# Designing a minibinder against a rubrerythrin-like helical surface

A patch of nonpolar side chains bordered by charges poses a chemical problem: a binder must cover the patch without stripping water from charged groups that it cannot pair. Here the target was a rubrerythrin diiron-binding domain-containing protein from Candidatus Methanosuratincola, possibly just one domain of it. Its site mixed leucine, valine and tyrosine with acidic and basic residues.

Target sequence: MGILESAYSFLAFYEKKTAEVYEKILPSVKDGTARILISILAIDSRKHSEVFRQLSGKEVPETAPQADVGAVAAEAVKILNEAEGMIGKKPPLEILEGLVRYEKLMNEEYLVEIYSKALDLKQKNGIIKKVLNSIAEDEERHRDFLELALDLEKGNAKQ

Starting binder: SRERIRRLIRRLLERALERYPDKAPVIRRLLEENERYYADPDNEGKSNLGWISYVGSTLLEAID

In silico complex, binder last:
């Protein structure tokens, strides 16, 4: 199995896990607009997971596969697992605050990695480069949306 | 960190320069812009996501 296919397999797993965490937290989010924003994040993460699944040529693994995706990516999986474990046990504000800090830490390195993978697709697949660039643009927006959702939920909790 | 992202972008651009030597003028310009961006104190409060997106998109357009 090639190094590039292993990286896509990890990214497919990572995006699926991200979607699942957002989907599981949704029922506890009280602000209706915050729920819309988090729903967008979840839907987009599932879209990204499917793209990476197809690029990997394999089904999405159930656990994080080994891949050359950087040490911060491994920390990101740990943070997602911790957030998932808190659902139903901690206030949603506390979980969302952790995810916002995580997004600030991880989103930048993840975005550089997406462009790095697009570079590896030299001349063979210009359309796939456009698809990966579209994913990168989504991630820039997602940081803003998560921060907005947190602020809205904070305002609702004060009521 | 800010310094880590600066180095990651530089590494990306150096890889691009090796792979696309026929695009060297654009890639070298981006390398210089990246150093100026992080050297400018007016950028210290700004999000790195916008900068990464600008550099990455410009690079992908140039090599396509």
């Amino acid at each position: 199995m090639g190094i590039l296919e292993s990286a896509y397999s990890f990214l497919a797993f990572y995006e699926k896990k991200t979607a699942e965490v957002y989907e599981k937290i949704l029922p506890s989010v009280k602000d209706g607009t915050a729920r819309i924003l988090i729903s967008i994040l979840a839907i987009d993460s599932r879209k990204h997971s499917e793209v990476f699944r197809q690029l990997s040529g394999k089904e999405v693994p159930e656990t994080a596969p080994q891949a050359d995706v950087g040490a911060v990516a491994a920390e990101a999986v740990k943070i997602l697992n911790e957030a998932e474990g808190m659902i139903g046990k901690k206030p949603p504000l506390e979980i969302l605050e952790g995810l916002v800090r995580y997004e600030k830490l991880m989103n930048e390195e993840y975005l550089v990695e997406i462009y790095s993978k697009a570079l590896d697709l030299k001349q063979k697949n210009g359309i796939i480069k456009k698809v990966l660039n579209s994913i990168a643009e989504d991630e820039e927006r997602h940081r803003d949306f998560l921060e907005l959702a947190l602020d809205l939920e904070k305002g609702n909790a004060k009521q | 960190s800010r310094e880590r992202i600066r180095r990651l972008i530089r590494r990306l651009l150096e890889r691009a320069l090796e792979r696309y030597p026929d695009k060297a003028p654009v890639i070298r310009r981006l390398l210089e812009e990246n150093e100026r961006y992080y050297a400018d104190p007016d950028n210290e409060g700004k999000s790195n996501l916008g900068w990464i997106s600008y550099v990455g998109s410009t690079l992908l357009e140039a090599i396509d």

The 64-residue binder met this site with helix 1, helix 3 and nearby loops. Residues numbered above 100 always belong to the target. All structures were modelled, so every effect on binding is a prediction, not a measurement. Each trial was built on, and compared with, the best design so far.

## The contact faces of helices 1 and 3

In trial 1, I5K was predicted to weaken binding. The helix 1 isoleucine had rested against the target's E108, and lysine kept that contact while adding a salt bridge. Elsewhere, binder L8 reached V112 and binder R15 lost its packing on L119. An exposed ion pair may have been too little return for giving up a nonpolar side chain. I5 stayed.

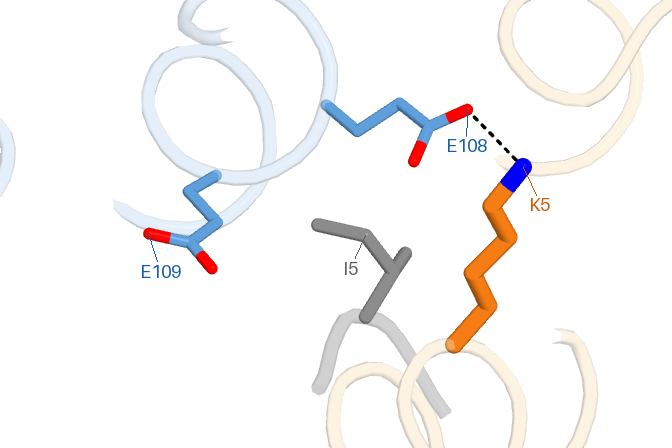
I5K beside target E108 and E109, with the old side chain gray, the new one orange and the target's residues blue. Each close-up shows one of several predicted models, with close polar atoms joined by dashes; a bond that most other predictions lack is treated as absent in the text.

With I52L, in trial 2, the modelled complex was far less stable. Both isomers lay against the target's E108, L111, V112 and Y115 from helix 3, but binder S57 lost its hydrogen bond to Y115 and R15 came off L119. Moving the side-chain branch plausibly shifted how the helices sat, so I52 was retained.

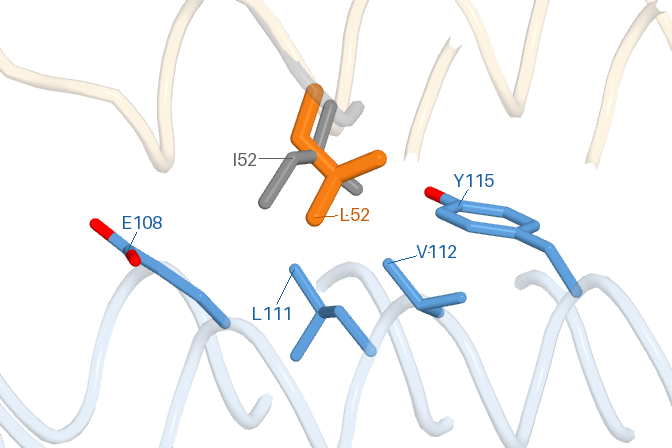
I52L among target E108, L111, V112 and Y115.

Put simply, A16S in trial 3 made the binder stick much less tightly in the prediction. Serine still touched the target's L119 from helix 1, while binder S57 lost its hydrogen bond to N133. A hydroxyl pressed against leucine gives up water without gaining a partner, which may explain the penalty. Alanine was kept.

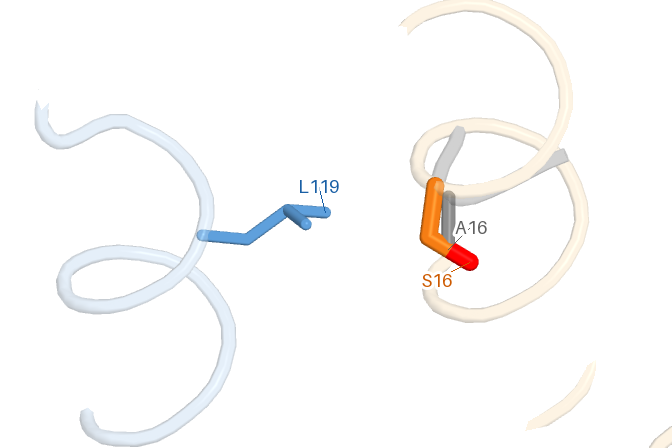
A16S next to target L119.

## Helix 3 and the loop after helix 1

When the binder took on R2P and S53Y in trial 4, the result was a predicted improvement in binding. Position 2 in helix 1 had no lasting target contact either way. In helix 3, S53 had only grazed L111, Y115 and E140, whereas tyrosine lay against A136 and E137. Binder Y20 gained a hydrogen bond to K129, and S57 lost its bonds to Y115 and N133. The ring's broader coverage was a plausible cause, but neither substitution was tested alone. Both were carried forward.

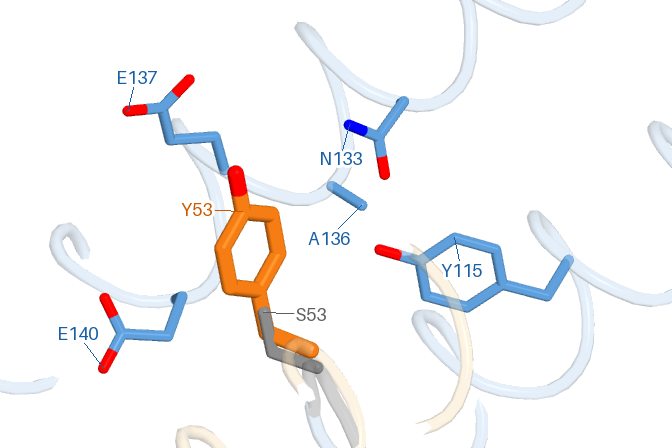
S53Y with target Y115, N133, A136, E137 and E140.

With Y20F and Y53M in place in trial 5, the binder was expected to bind far worse. In the loop, phenylalanine lacked the hydroxyl that had bonded to the target's K129, and it only brushed L119. Methionine at 53 traded A136 for E140 while keeping E137. Either change could have been responsible, and both tyrosines remained.

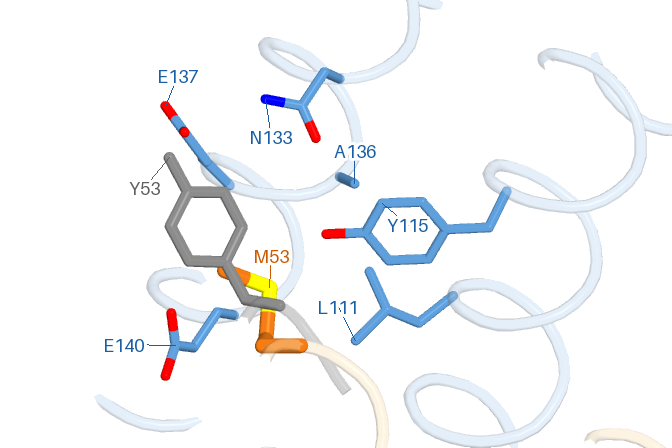
Y53M with target Y115, A136, E137 and E140.

Trial 6, S57K, amounted to a predicted loss for binding. By now this helix 3 serine made only glancing contact with the target's Y115 and N133, and lysine did no more. The contacts did not explain the loss, and serine was retained.

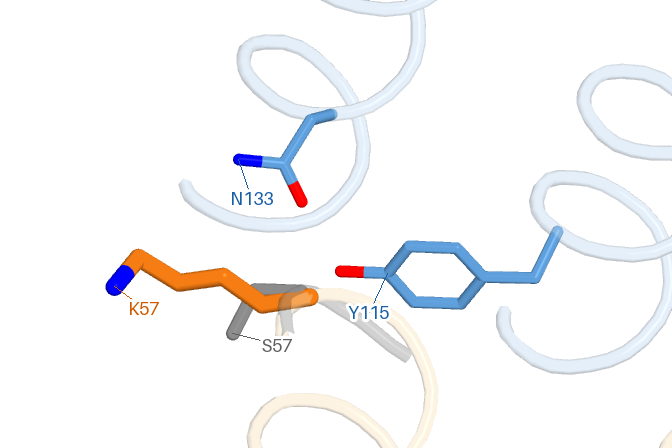
S57K near target Y115 and N133.

In trial 7, L60W was predicted to weaken binding severely. Leucine in helix 3 had nestled against the target's Y115 and A118, but with tryptophan the binder could not be placed reliably. The large, rigid ring may simply not have fitted. L60 stayed.

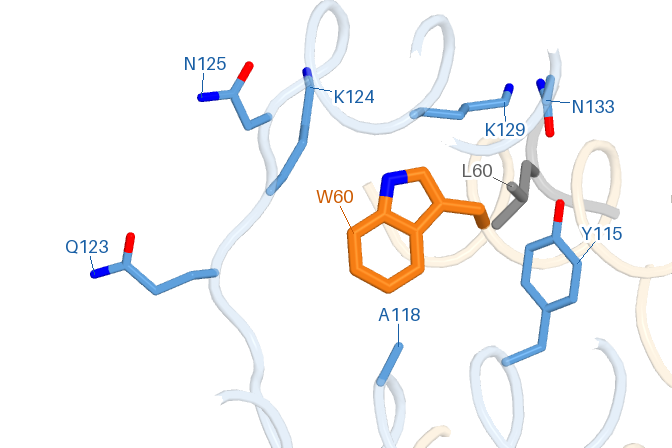
L60W with target Y115, A118, K129 and N133.

Once the binder acquired Y20W in trial 8, the computed complex was much less stable. Tryptophan still touched the target's L119 but lost the hydrogen bond to K129. Binder R15 and A16 came off L119, and new contacts from L59 to L119 and L60 to K129 evidently did not compensate. Like phenylalanine earlier, tryptophan lacked tyrosine's hydroxyl, suggesting that a ring alone was insufficient. Y20 was kept.

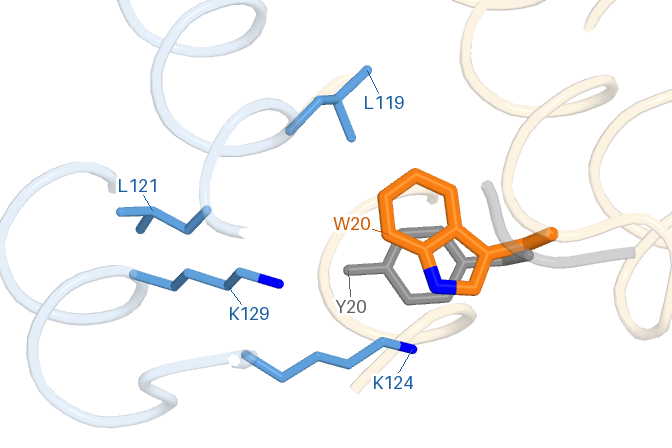
Y20W near target L119, L121 and K129.

## Along helix 1

In short, R4M in trial 9 left the modelled binder holding on far less tightly. Methionine preserved arginine's packing against the target's E109 but could not form its salt bridge. Binder R15 also left L119 as L59 reached it. The likely cost was a glutamate covered without a countercharge, and arginine remained.

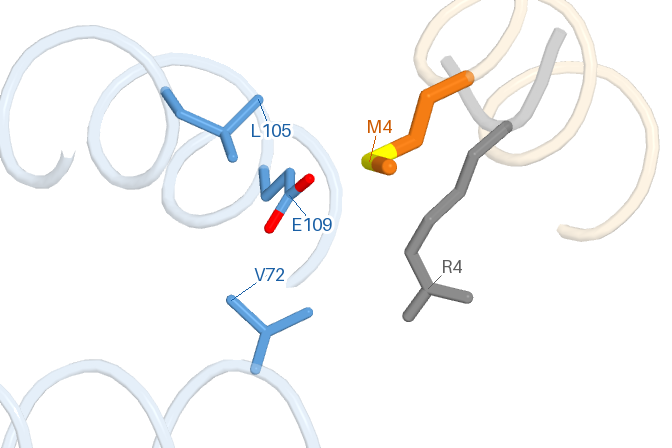
R4M beside target E109.

Introducing L12M in trial 10 brought a predicted loss of binding. Leucine had spanned the target's Y115, S116 and L119, whereas methionine no longer touched L119. Binder Y20 lost its L119 packing and its bond to K129, although it and R15 found hydrogen bonds to the target's backbone. Branched leucine probably filled this spot better than a flexible chain, and it was retained.

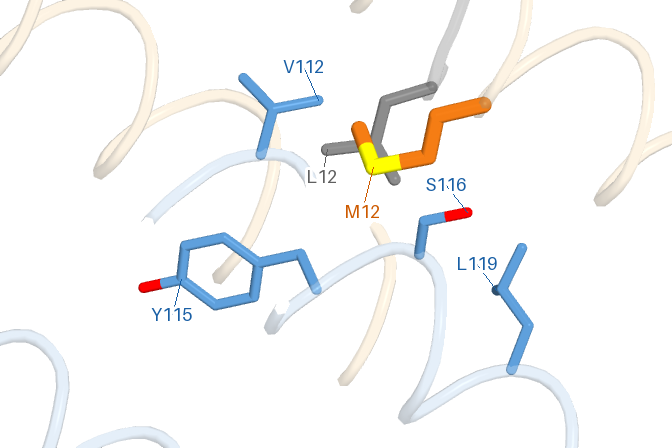
L12M with target Y115, S116 and L119.

## The helix ends and adjoining loops

With L49A in place in trial 11, the binder was expected to bind better. Near the start of helix 3, leucine had pressed against the target's N107, E108, E140 and R143, while alanine touched only E140. Those neighbors are all polar or charged, so removing greasy bulk may have relieved crowding or let them stay hydrated. A49 joined the best design so far.

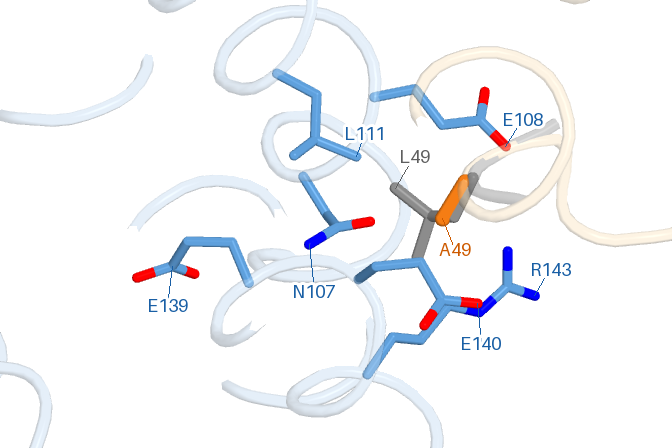
L49A among target N107, E108, E140 and R143.

Trial 12, R4K, was essentially a non-event for predicted binding. Lysine in helix 1 reproduced both the packing and the salt bridge with the target's E109. Set beside R4M, this suggested that positive charge mattered more than which basic group supplied it. R4 stayed.

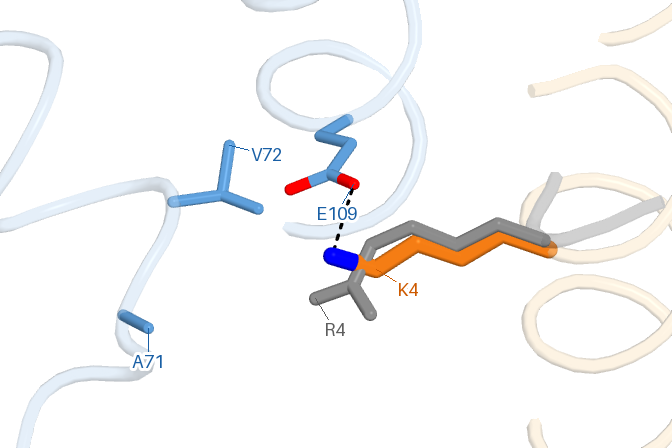
R4K beside target E109.

In trial 13, I63V weakened predicted binding. At the end of helix 3, isoleucine had skimmed the target's L119, Q123 and K129, and the valine variant made a backbone hydrogen bond to Q123. Isoleucine's extra carbon may have supplied useful packing, but the contacts gave no clear explanation. I63 was kept.

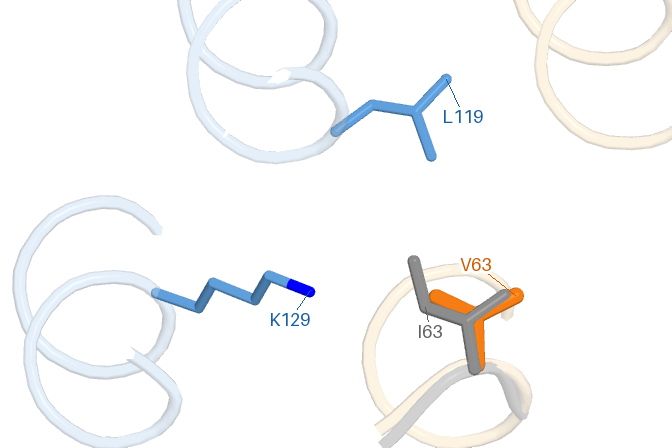
I63V near target L119 and K129.

Given N48V and G50L together in trial 14, the modelled complex was far less stable. In the loop before helix 3, valine touched the target's E108 but lost both the side-chain and backbone hydrogen bonds that N48 had made to it. Leucine at 50 pressed on E140, which glycine had hardly reached, and binder A49 lost its contact there. Binder D64 gained a salt bridge to K130. Added bulk may have disturbed this polar corner, though the two effects could not be separated. Neither substitution was kept.

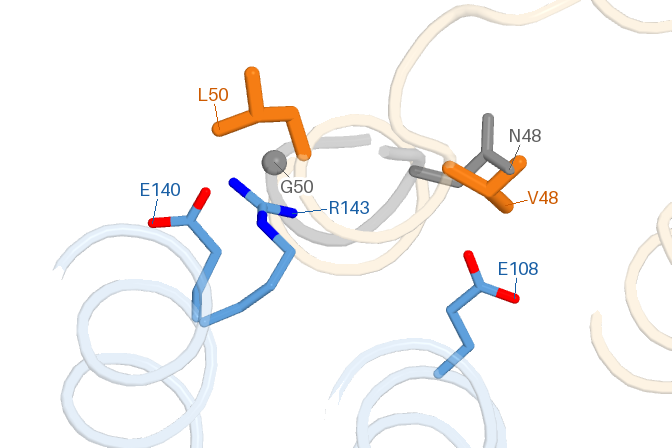
N48V and G50L near target E108, E140 and R143.

## Around the central patch and its charged rim

Simply stated, S57A in trial 15 made the predicted grip much looser. Serine in helix 3 had been only lightly in touch with the target's Y115 and N133, yet with alanine no dependable binding arrangement emerged. Since lysine had also fared worse, a small hydroxyl-bearing residue seemed preferred, though its sparse contacts did not show why. S57 remained.

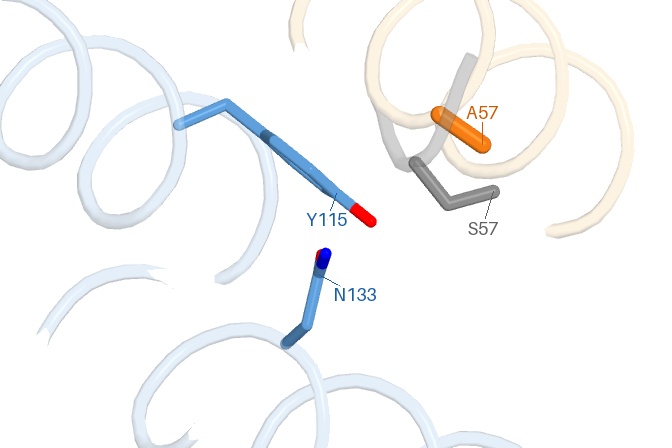
S57A near target Y115 and N133.

When the binder took on A16L in trial 16, the result was a large predicted loss of binding. Alanine in helix 1 had sat against the target's L119, and the leucine variant could not be positioned with confidence. Taken with A16S, this implied a tight space needing a side chain both small and nonpolar. A16 stayed.

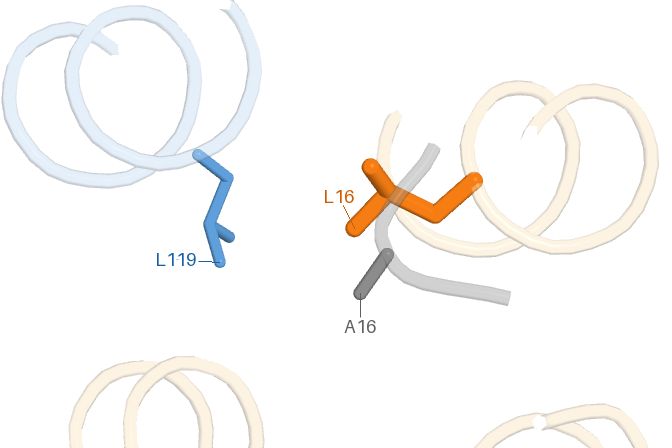
A16L next to target L119.

Carrying R19Q and Y53S in trial 17, the binder was expected to bind much worse. In helix 1, glutamine gave up arginine's salt bridge to the target's D120 and its hydrogen bond to the L119 backbone. In helix 3, serine bonded to N133 but abandoned the ring's contacts with A136, E137 and E140. Either loss could have mattered, and R19 and Y53 were retained.

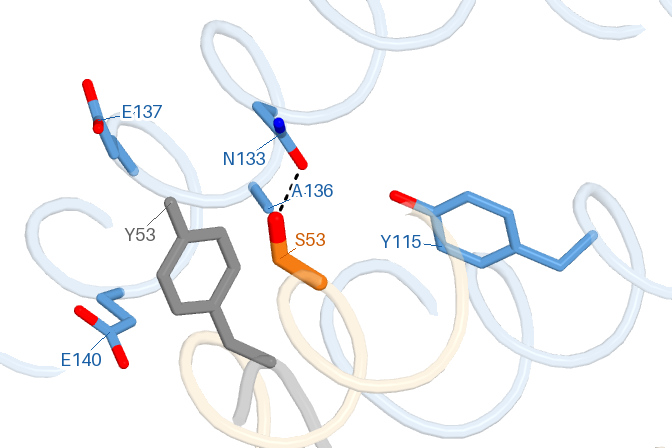
Y53S with target N133, A136, E137 and E140.

Trial 18, N48A, counted as a gain for predicted binding. Alanine in the loop dropped the side-chain hydrogen bond to the target's E108 but preserved the backbone bond and the packing. The amide was apparently dispensable. The earlier valine variant had lost the backbone bond as well, hinting that this was the valuable one, although G50L clouded that comparison. A48 was carried forward.

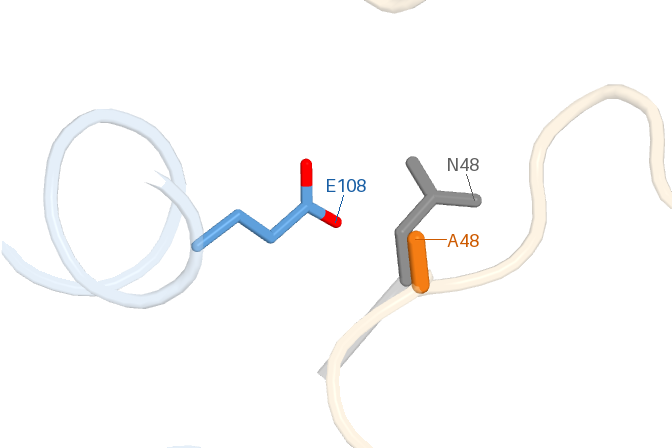
N48A beside target E108.

In trial 19, D64G had no appreciable effect on predicted binding. The binder's terminal aspartate had formed a salt bridge with the target's K130, while glycine merely brushed Q123 and G126. An ion pair at a mobile, wet chain end was probably worth little. D64 was left in place.

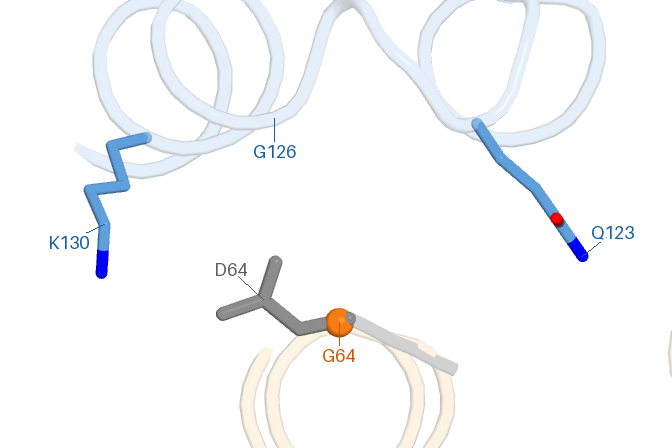
D64G near target Q123, G126 and K130.

## The whole interface

The best design overall came from trial 18 and carried R2P, N48A, L49A and S53Y. It was predicted to bind far better than the starting design, with a confidently modelled interface.

Final binder: SPERIRRLIRRLLERALERYPDKAPVIRRLLEENERYYADPDNEGKSAAGWIYYVGSTLLEAID

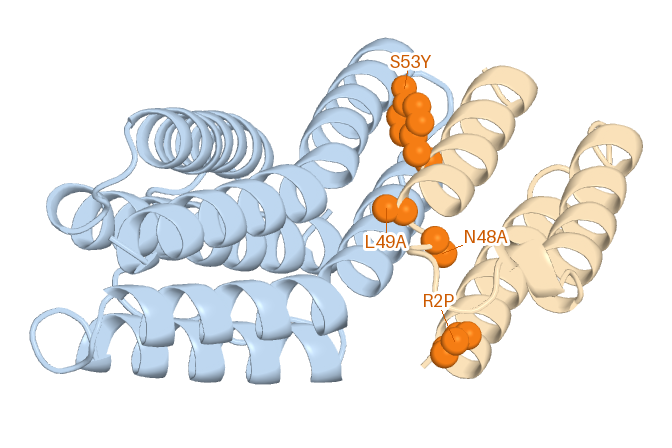
The whole final complex, with the target pale blue, the binder pale orange and the side chains that differ from the start as orange spheres.

The predictions favored closely fitted nonpolar side chains over the target's L111, V112, Y115, A118 and L119: leucine at binder positions 12 and 60, isoleucine at 52 and alanine at 16. Even an isomer at 52 was costly, as were bulk at 16 or 60 and polarity at 16. Isoleucine was also preferred at 5 and 63, and serine at 57.

Around the rim, they favored a positive charge at binder position 4 for the target's E109 and tyrosine at 20 to bridge L119 and K129. Y53 over A136, E137 and E140, and R19 near L119 and D120, were also worth retaining, though both were tested only in paired substitutions. Beside the target's E108, E140 and R143, they favored alanines at 48 and 49, with the backbone bond to E108 intact and large greasy groups avoided. Salt bridges were not automatically valuable: adding one at position 5 accompanied weaker predicted binding, and removing the one at 64 made little difference.